Antibody design against a bacterial DUF4258 domain-containing protein

The target is a bacterial protein containing a DUF4258 domain, and the sequence used here may be only one domain of it. The binder is an antibody Fv, with one heavy and one light variable domain. All structures and binding outcomes here are computed predictions, with no experiment behind them.

Target sequence: MIYVWELEDALRDCEIIENYPDDPRGASCLVLGFCGPKPIHAVCAIKADPEELLLITVYDPSERPDKWTENYRKRR

Starting design, heavy and light chains: VH: EVQLVQSGAEVKKPGESLRISCKGSGYSFTYDYIEWVRQMPGKGLEWMGDIYLRNSGTTYSPSFQGHVTISADKSISTAYLQWSSLKASDTAMYYCARISVLTGRKFDYWGQGTLVTVSS VL: DIVMTQTPLSLPVTPGEPASISCKSSQSLYLEVVDDNLLTWYLQKPGQSPQLLIYWASNRASGVPDRFSGSGSGTDFTLKISRVEAEDVGVYYCQNALITPLTFGQGTKLEIK

Predicted complex (target, then binder):
């Protein structure tokens, strides 16, 4: 469960941790940010003209420790 | 507590215009897509298109491009589906549904449907 | 456009018996960034709006009984009902949730025989 204010807080100072430039649906990326101690991953489509990131979905990677390392930047 | 409430049933004649509505409540819908789905009498579900409430960006199914207009008034959390000139073949049940960026790509809440009848 | 094909289209079932519905997509629904398949199942009971059953191929939506399960990957997906109850009658739809248009399968009408 992620609230709007948590997402907006995490996106203020976030980083791209994976790029998918060859995604057949169009280029996309995975972004990591934090709301306090809460990690948030955001899946974004990358628009080129005009350049922008379009949010597709978000989730809390700490809910899947079987899939993500403890710093949430690497897949296990 | 999230709810989508659609406008009431409509009986119209061919050539008339129509706008039906889908109003969301329960929390902020800024990161929500409102989807429109048609179900013709006795038939399956057909995705018509959607609108992203944050930027009013629309996407249409090729089958509906140019036949309907999807719009929104973000200030009242309401999406609209509109025809400029109805045809008898537009007789159907129309559902709105929500996809939220916050909950993944799934239609987790559906409106009750709006029955549109177009006949002479 | 991704074509979603359901089989069977009509499924008469004896109460208490299992049921299985197949959904095949014309393209893979796998999304690498989430390492999962964006395939959704809905049930539309007679006279009602559709309701979400399963999202991302195998996750049950809140309040959905555990007799419903989803499986599959890529282009082949299955919805199973371990023991059909009278309240399960209706039309089941799979849907491509990966890329627009977010197309539905034709529907499978489940009936008690």
């Amino acid at each position: 469960m992620i609230y709007v204010w948590e997402l907006e807080d995490a996106l203020r100072d976030c980083e791209i941790i994976e790029n998918y430039p060859d995604d057949p649906r169009g280029a996309s990326c995975l972004v990591l940010g934090f709301c306090g101690p809460k990690p948030i991953h955001a899946v974004c489509a990358i628009k080129a003209d005009p350049e922008e990131l379009l949010l597709i979905t978000v989730y809390d990677p700490s809910e899947r420790p079987d899939k993500w390392t403890e710093n949430y930047r690497k897949r296990r | 507590e999230v709810q989508l409430v659609q406008s009431g049933a409509e009986v119209k004649k061919p050539g008339e215009s129509l706008r039906i509505s889908c109003k969301g409540s329960g929390y902020s819908f800024t990161y929500d897509y409102i989807e429109w789905v048609r179900q013709m009498p006795g038939k399956g579900l057909e995705w018509m298109g959607d609108i992203y409430l944050r930027n009013s960006g629309t996407t249409y199914s090729p089958s509906f491009q140019g036949h309907v207009t999807i719009s929104a008034d973000k200030s009242i959390s309401t999406a609209y589906l509109q025809w400029s000139s109805l045809k008898a073949s537009d007789t159907a049940m129309y559902y709105c549904a929500r996809i939220s960026v916050l909950t993944g790509r799934k239609f987790d809440y559906w409106g009750q449907g709006t029955l549109v009848t177009v006949s002479s | 456009d991704i074509v979603m094909t359901q089989t069977p289209l009509s499924l008469p079932v004896t109460p208490g018996e299992p049921a299985s519905i197949s959904c095949k997509s014309s393209q893979s629904l796998y999304l690498e960034v989430v390492d999962d398949n964006l395939l959704t199942w809905y049930l539309q009971k007679p006279g009602q709006s559709p309701q979400l059953l399963i999202y991302w191929a195998s996750n049950r939506a809140s309040g959905v009984p555990d007799r419903f399960s989803g499986s599959g990957s890529g282009t082949d997906f299955t919805l199973k009902i371990s023991r059909v109850e009278a309240e399960d009658v209706g039309v089941y739809y799979c849907q491509n949730a990966l890329i627009t248009p977010l197309t539905f399968g034709q529907g499978t009408k489940l009936e008690i025989k």

Residues are numbered sequentially along each chain as shown, so the numbers do not follow an antibody numbering scheme.

The site has two characters. One part is largely nonpolar: target V4 and L7 on a helix, with the strand L53 to Y59 beside them. The other is more polar and charged, with target R25, R64, K67 and R75 supplying positive charge, and Y20, L30 and V43 forming a small greasy patch among them. Target E8, D23 and E52 add scattered negative charge.

In the starting model, the heavy chain covers the nonpolar part. Heavy Y31 lies against target V4, L7, E8 and L55 and hydrogen-bonds to E8. Heavy Y52 rests on L54, heavy L102 on V4 and L7, and heavy V101 along L55 to V58, with a backbone-to-backbone hydrogen bond to V58. The light chain faces the charged part. Light L31 and I99 lie against target R25, light V33 sits among Y20, L30 and V43, and light D35 forms a salt bridge with K67.

1. The first design carries two mutations in CDR-L1, light E32P and light V33I. The binder bearing them is predicted to stick to the target better than the running best, here the starting design, so both are carried forward. Light P32 keeps the contact with target Y20 that E32 had. Light I33 stays among Y20, L30 and V43, adds contacts with S28 and C29, and keeps its backbone hydrogen bond to R75. A likely reason is that isoleucine, slightly larger than valine and just as nonpolar, fills this greasy patch more fully, but the pair was not separated, so the proline may matter too.

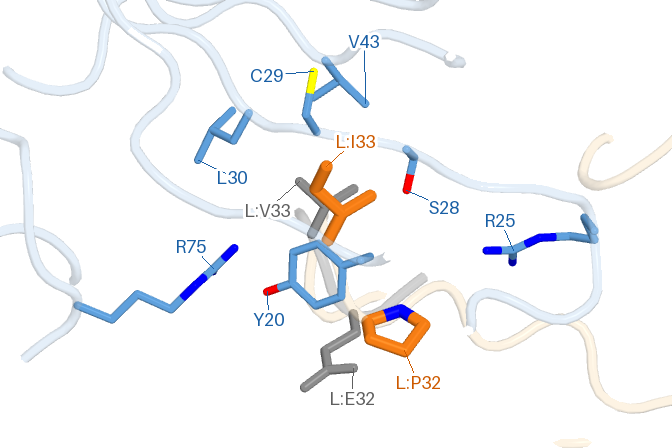
Light E32P and V33I in close-up, with the old side chains gray, the new ones orange and target residues including Y20, L30, V43 and R75 blue. The close-ups each come from a single predicted structure, whose polar contacts are dashed; some don't hold up in repeat predictions, and the text doesn't count them.

2. The next design has a single mutation in CDR-L3, light I99R. With I99R, the predicted hold of the binder on the target loosens, and the running best stays as it was. Light I99 lies against target R25, and R99 occupies much the same place. The contact therefore survives, but its character changes: a nonpolar side chain beside an arginine becomes a second positive charge beside it. Repulsion between like charges is the probable cause, and since this mutation was made alone, the loss belongs to it.

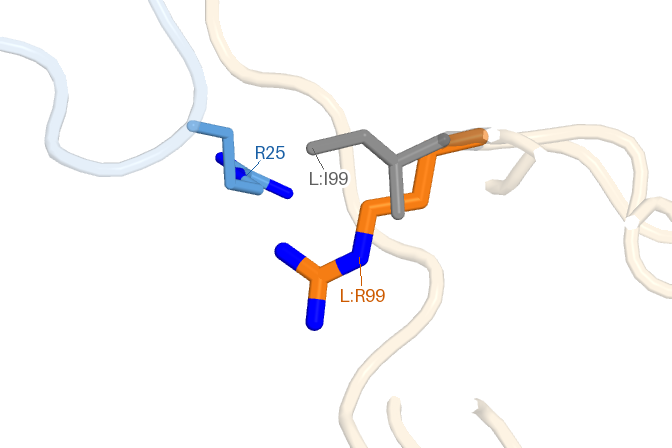
Light I99R in close-up, beside target R25.

3. This design combines light W56L in CDR-L2 with light L98N in CDR-L3. Of the two, the running best and the W56L/L98N variant, the better predicted binder is neither, and the mutations are not kept. Light W56 only grazes target T57, and L56 makes no lasting contact, so little is given up there. At position 98, leucine's contact with target R25 is replaced by a hydrogen bond from the backbone of N98 to the same arginine. Light P32 also loses its contact with Y20. The small losses and the new hydrogen bond may roughly offset each other.

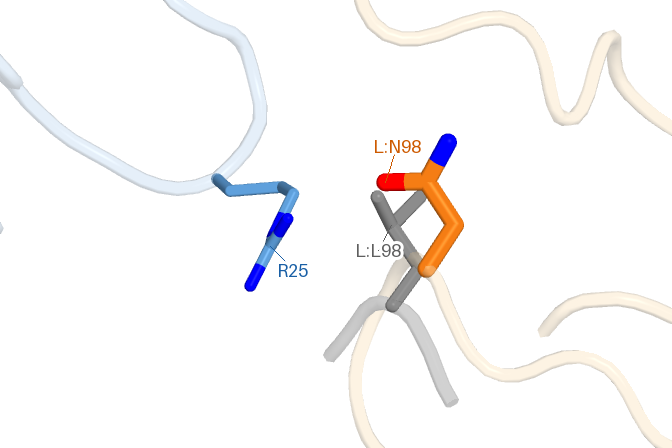
Light L98N in close-up, with target R25.

4. Here heavy Y33K in CDR-H1 is paired with light L31F in CDR-L1. The binder bearing both is predicted to stick to the target far worse than the running best, which is retained. Heavy Y33 brushes target L55, whereas K33 finds no stable partner. Light F31 does make contact, with R25 and V43, but the neighboring light P32 loses Y20 and light I33 loses S28 and C29. Some contacts appear elsewhere, including heavy R105 on T57. One plausible reason is that a charged lysine suits the nonpolar surroundings of L55 poorly, though the two mutations cannot be told apart.

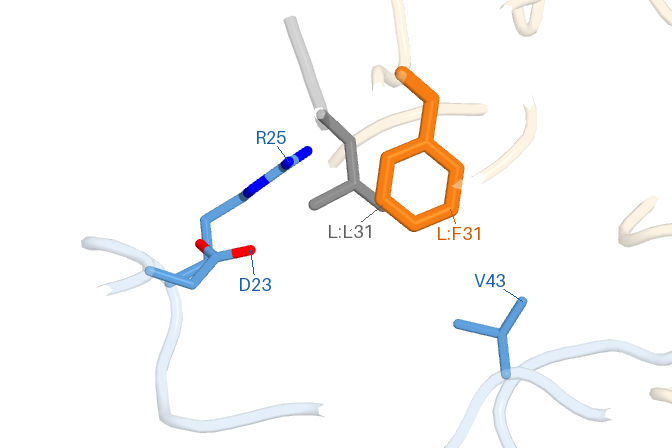
Light L31F in close-up, with target D23, R25 and V43.

5. This design joins heavy L102Y in CDR-H3 to light P32I in CDR-L1. With L102Y and P32I, the predicted hold of the binder on the target loosens, and neither is adopted. The contacts at the mutated positions do not show why. Heavy Y102 reaches more of the target than L102 did, touching I2 and V58 as well as V4 and L7, and light I32 still rests on Y20. What disappears is the hydrogen bond between the neighboring heavy Y31 and target E8. The bulkier tyrosine may disturb that interaction, so more contact at one position need not mean a better interface.

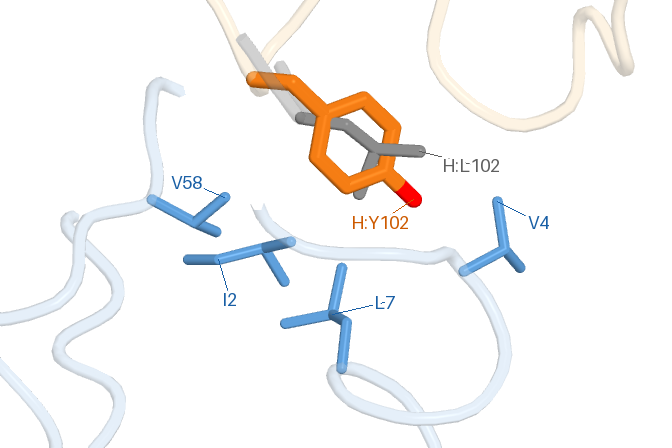
Heavy L102Y in close-up, with target I2, V4, L7 and V58.

6. Three mutations come together here: heavy Y31E in CDR-H1, with light Y30F and light P32L in CDR-L1. Of the two, the running best and this triple variant, the better predicted binder is the running best, by a wide margin. In the running best, heavy Y31 lies against target V4, L7 and L55 and hydrogen-bonds to E8, while light Y30 grazes R25 and light P32 touches Y20. In the variant none of the three new side chains has a dependable modelled position, so no new contacts can be read. Glutamate at heavy 31 would bring negative charge toward E8 and a nonpolar surface, a likely contributor, but the other two mutations could share the blame.

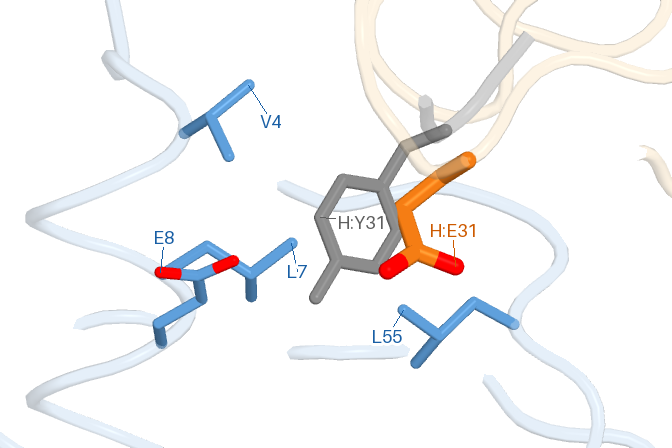
Heavy Y31E in close-up, with target V4, L7, E8 and L55.

7. Two CDR-H1 mutations make up this design, heavy Y27F and heavy Y33H. The binder bearing them is predicted to stick to the target worse than the running best, which stays in place. Heavy position 27 has no lasting target contact before or after. At position 33, tyrosine's light touch on target L55 is gone with histidine. In addition, heavy R105 now sits close to target R25, placing two positive charges near each other. That repulsion may contribute, but the model does not show which mutation brings it about.

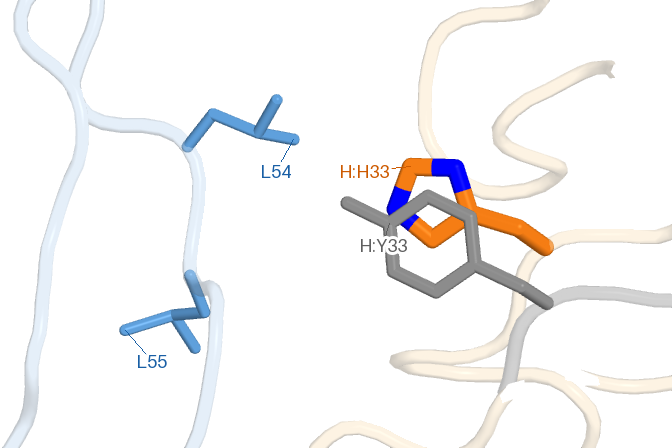
Heavy Y33H in close-up, with target L54 and L55.

8. The next pair is heavy V101W in CDR-H3 and light D35E in CDR-L1. With V101W and D35E, the predicted hold of the binder on the target loosens greatly, and the running best is unchanged. Heavy V101 lies along target L55, I56, T57 and V58, with its backbone hydrogen-bonded to that of V58. Neither new side chain can be placed reliably, so the replacement contacts are unknown. Tryptophan is far larger than valine and may not fit against this strand. Light D35E lengthens the side chain but keeps its charge, and its share in the loss cannot be separated.

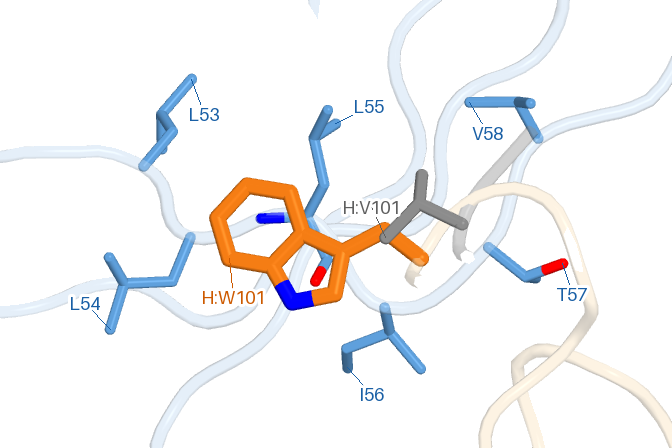
Heavy V101W in close-up, with target residues L53 to V58.

9. This design pairs heavy Y31V in CDR-H1 with light Y30D in CDR-L1. Of the two, the running best and the Y31V/Y30D variant, the better predicted binder is again the running best, and the gap is large. Heavy Y31 gives up its contacts with target V4, L7 and L55 and its hydrogen bond to E8, and the model offers no trustworthy position for V31 or for light D30. Valine is smaller than tyrosine and has no hydroxyl group, so it could not replace that hydrogen bond with its side chain. That may explain part of the drop, with the contribution of Y30D left open.

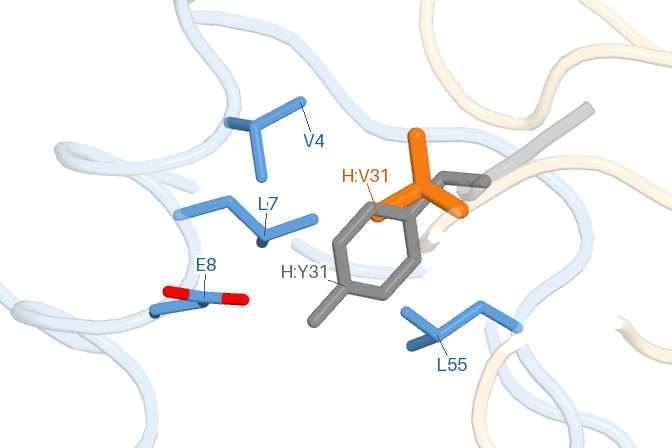
Heavy Y31V in close-up, with target V4, L7, E8 and L55.

10. Now heavy position 31 changes alone, with heavy Y31M. The binder bearing Y31M is predicted to stick to the target worse than the running best, so the tyrosine remains. Methionine still lies against target L7 and L55, but the contact with V4 and the hydrogen bond to E8 are lost. Methionine is nonpolar and flexible, which suits the leucines, yet it lacks tyrosine's hydroxyl and aromatic ring. The likely lesson is that grease alone does not replace tyrosine here, and this time no other mutation clouds the comparison.

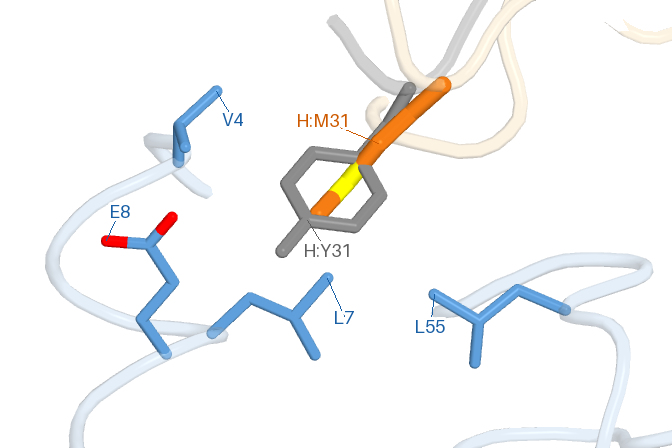
Heavy Y31M in close-up, with target V4, L7, E8 and L55.

11. This design brings together heavy S28E in CDR-H1 and light L98V in CDR-L3. With S28E and L98V, the predicted hold of the binder on the target is unchanged, and the running best stands. Heavy S28 grazes target V4, and E28 makes a fuller contact with it. Light L98 lies against R25, whereas the shorter V98 only skims it. A small gain on one side and a small loss on the other may cancel, though the two effects were not measured apart.

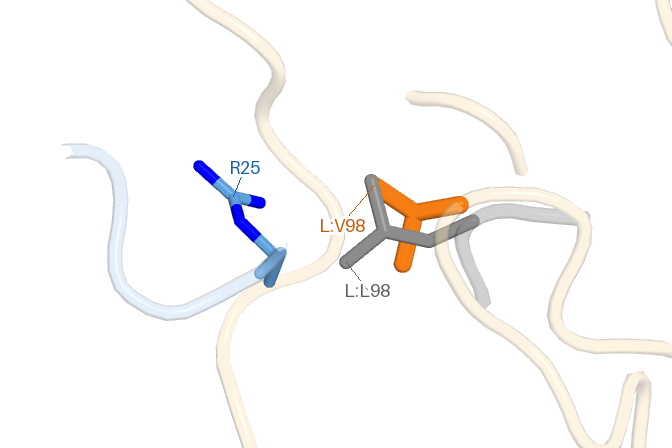
Light L98V in close-up, with target R25.

12. Two CDR-H3 mutations are tried here, heavy V101I and heavy T103V. Of the two, the running best and the V101I/T103V variant, the better predicted binder is neither, so valine and threonine stay. Heavy I101 keeps most of V101's contacts, with target L55, I56 and T57, and keeps the backbone hydrogen bond to V58, losing only its side-chain contact there. Heavy V103 newly touches M1, where T103 had no lasting contact. Isoleucine is close to valine in size and polarity, which probably explains why so little changes.

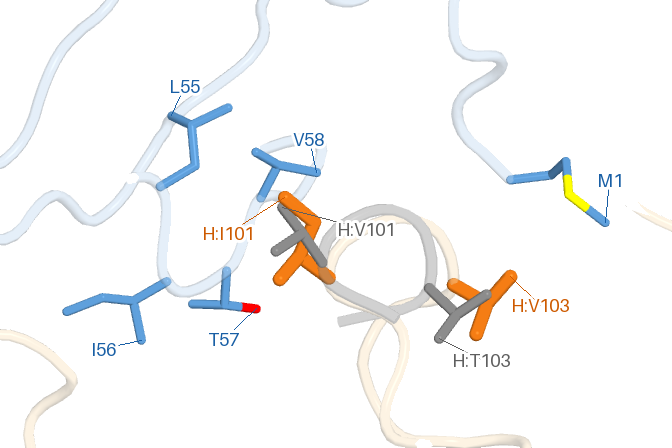
Heavy V101I and T103V in close-up, with target M1, L55, I56, T57 and V58.

13. Three mutations arrive together: heavy G57S in CDR-H2, heavy T103D in CDR-H3 and light L98Y in CDR-L3. The binder bearing them is predicted to stick to the target better than the running best, and all three are carried forward. Heavy G57 has no side chain to offer, while S57 hydrogen-bonds to target E52, and nearby heavy N55 gains a hydrogen bond to the same glutamate. Light Y98 stays against R25, as L98 did. Heavy D103 has no lasting contact, and light P32 loses Y20. The new polar contacts with E52 are a reasonable explanation, but the credit cannot be divided among the three.

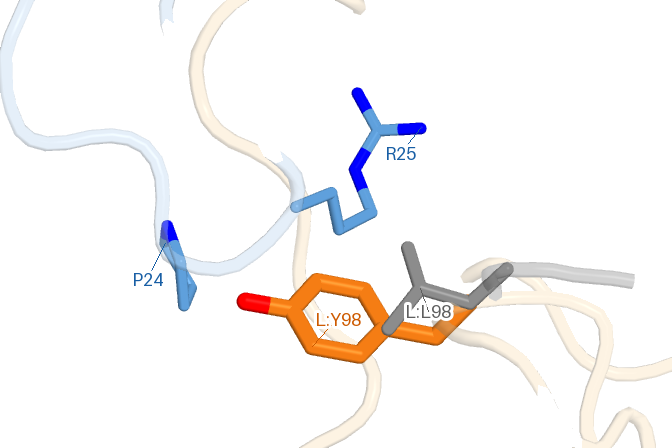
Light L98Y in close-up, with target P24 and R25.

14. This design returns to two positions already changed, with heavy S57N in CDR-H2 and light P32T in CDR-L1. With S57N and P32T, the predicted hold of the binder on the target loosens, and the running best keeps its serine and proline. Heavy S57's hydrogen bond to target E52 is gone, and N57 only skims K47 and L54. Light T32 settles against Y20, which P32 merely grazed, and heavy R105 gains a contact with I56. Losing the bond to E52 is the likelier cause, since the other contacts improve, but the pair was not separated.

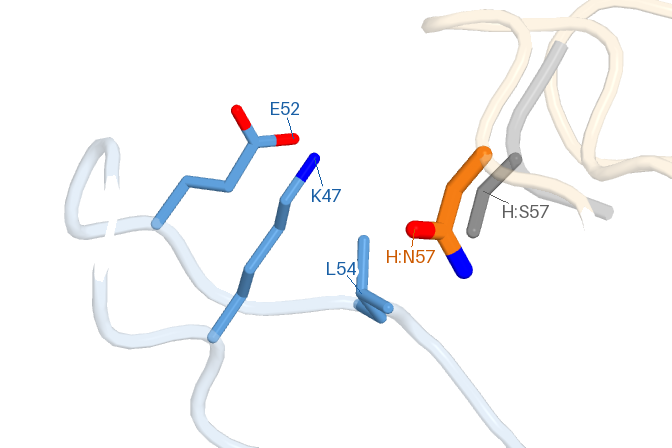
Heavy S57N in close-up, with target K47, E52 and L54.

15. A single mutation follows in CDR-L1, light L31D. Of the two, the running best and the L31D variant, the better predicted binder is the variant, which becomes the new running best. Light L31 rests against target R25, and D31 forms a salt bridge with it. Elsewhere, heavy N55 exchanges its hydrogen bond to E52 for one to the backbone of L53, and heavy V101 loses contact with T57 and V58. The prediction improves despite those losses, and opposite charges meeting at R25 are the probable reason. The gain belongs to this mutation, as nothing else was changed.

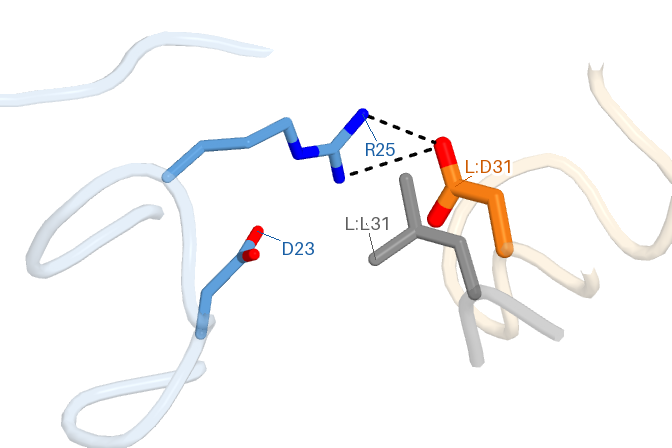
Light L31D in close-up, with target D23 and R25.

16. This design combines heavy S28D in CDR-H1 with light D36E in CDR-L1. The binder bearing both is predicted to stick to the target better than the running best, so both are kept. Heavy D28 makes a fuller contact with target V4 than S28 did. Light D36 has no lasting contact, whereas E36, with the same charge on a longer side chain, forms salt bridges with R64 and K67. Heavy Y52 also gains a hydrogen bond to the backbone of L55, and heavy V101 regains T57 and V58. The new salt bridges are a likely source of the gain, though S28D may contribute.

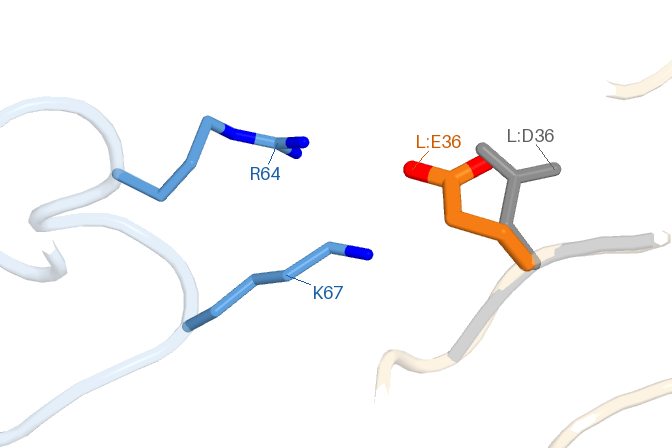
Light D36E in close-up, with target R64 and K67.

The design from paragraph 16 is the overall best, and it is predicted to bind far better than the starting design. It carries heavy S28D, G57S and T103D, and light L31D, E32P, V33I, D36E and L98Y.

Final design, heavy and light chains: VH: EVQLVQSGAEVKKPGESLRISCKGSGYDFTYDYIEWVRQMPGKGLEWMGDIYLRNSSTTYSPSFQGHVTISADKSISTAYLQWSSLKASDTAMYYCARISVLDGRKFDYWGQGTLVTVSS VL: DIVMTQTPLSLPVTPGEPASISCKSSQSLYDPIVDENLLTWYLQKPGQSPQLLIYWASNRASGVPDRFSGSGSGTDFTLKISRVEAEDVGVYYCQNAYITPLTFGQGTKLEIK

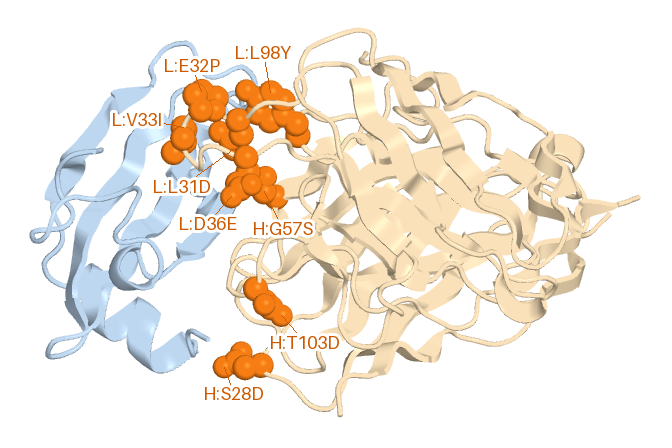
The whole final complex, with the target pale blue, the binder pale orange and the side chains that differ from the start shown as orange spheres.

What does this target want from a binder? On the nonpolar part, the predictions favor tyrosine at heavy 31, which combines contacts to target V4, L7 and L55 with a hydrogen bond to E8. Methionine alone weakens the prediction, and glutamate and valine sit in much weaker designs that also carried other mutations. Heavy 101 favors a small branched side chain: valine and isoleucine look interchangeable, while tryptophan appears in a far weaker pair. Leucine at heavy 102 and tyrosine at heavy 33 are also the safer choices, though their replacements were never tested alone. At heavy 57, serine is favored for its hydrogen bonding to E52, and asparagine does not keep that bond.

On the charged part, the predictions favor negative side chains that meet the target's positive ones. Aspartate at light 31 pairs with R25 and has the clearest support, having been tested alone. Glutamate at light 36 pairs with R64 and K67, with the caveat that it came with heavy S28D. Light D35 adds a salt bridge with K67. Between these charges, isoleucine at light 33 suits the patch formed by Y20, L30 and V43. Tyrosine at light 98 belongs to an improved design, but asparagine and valine there cost little in theirs, so its own value is uncertain. Contact between light 32 and Y20 is a poor guide, since it comes and goes without following the outcome.

The things to avoid are added positive charge beside R25, as light I99R shows, and the loss of heavy Y31. Bulk against the L55 to V58 strand also looks risky. A higher number of contacts is no substitute for chemistry that matches the surface.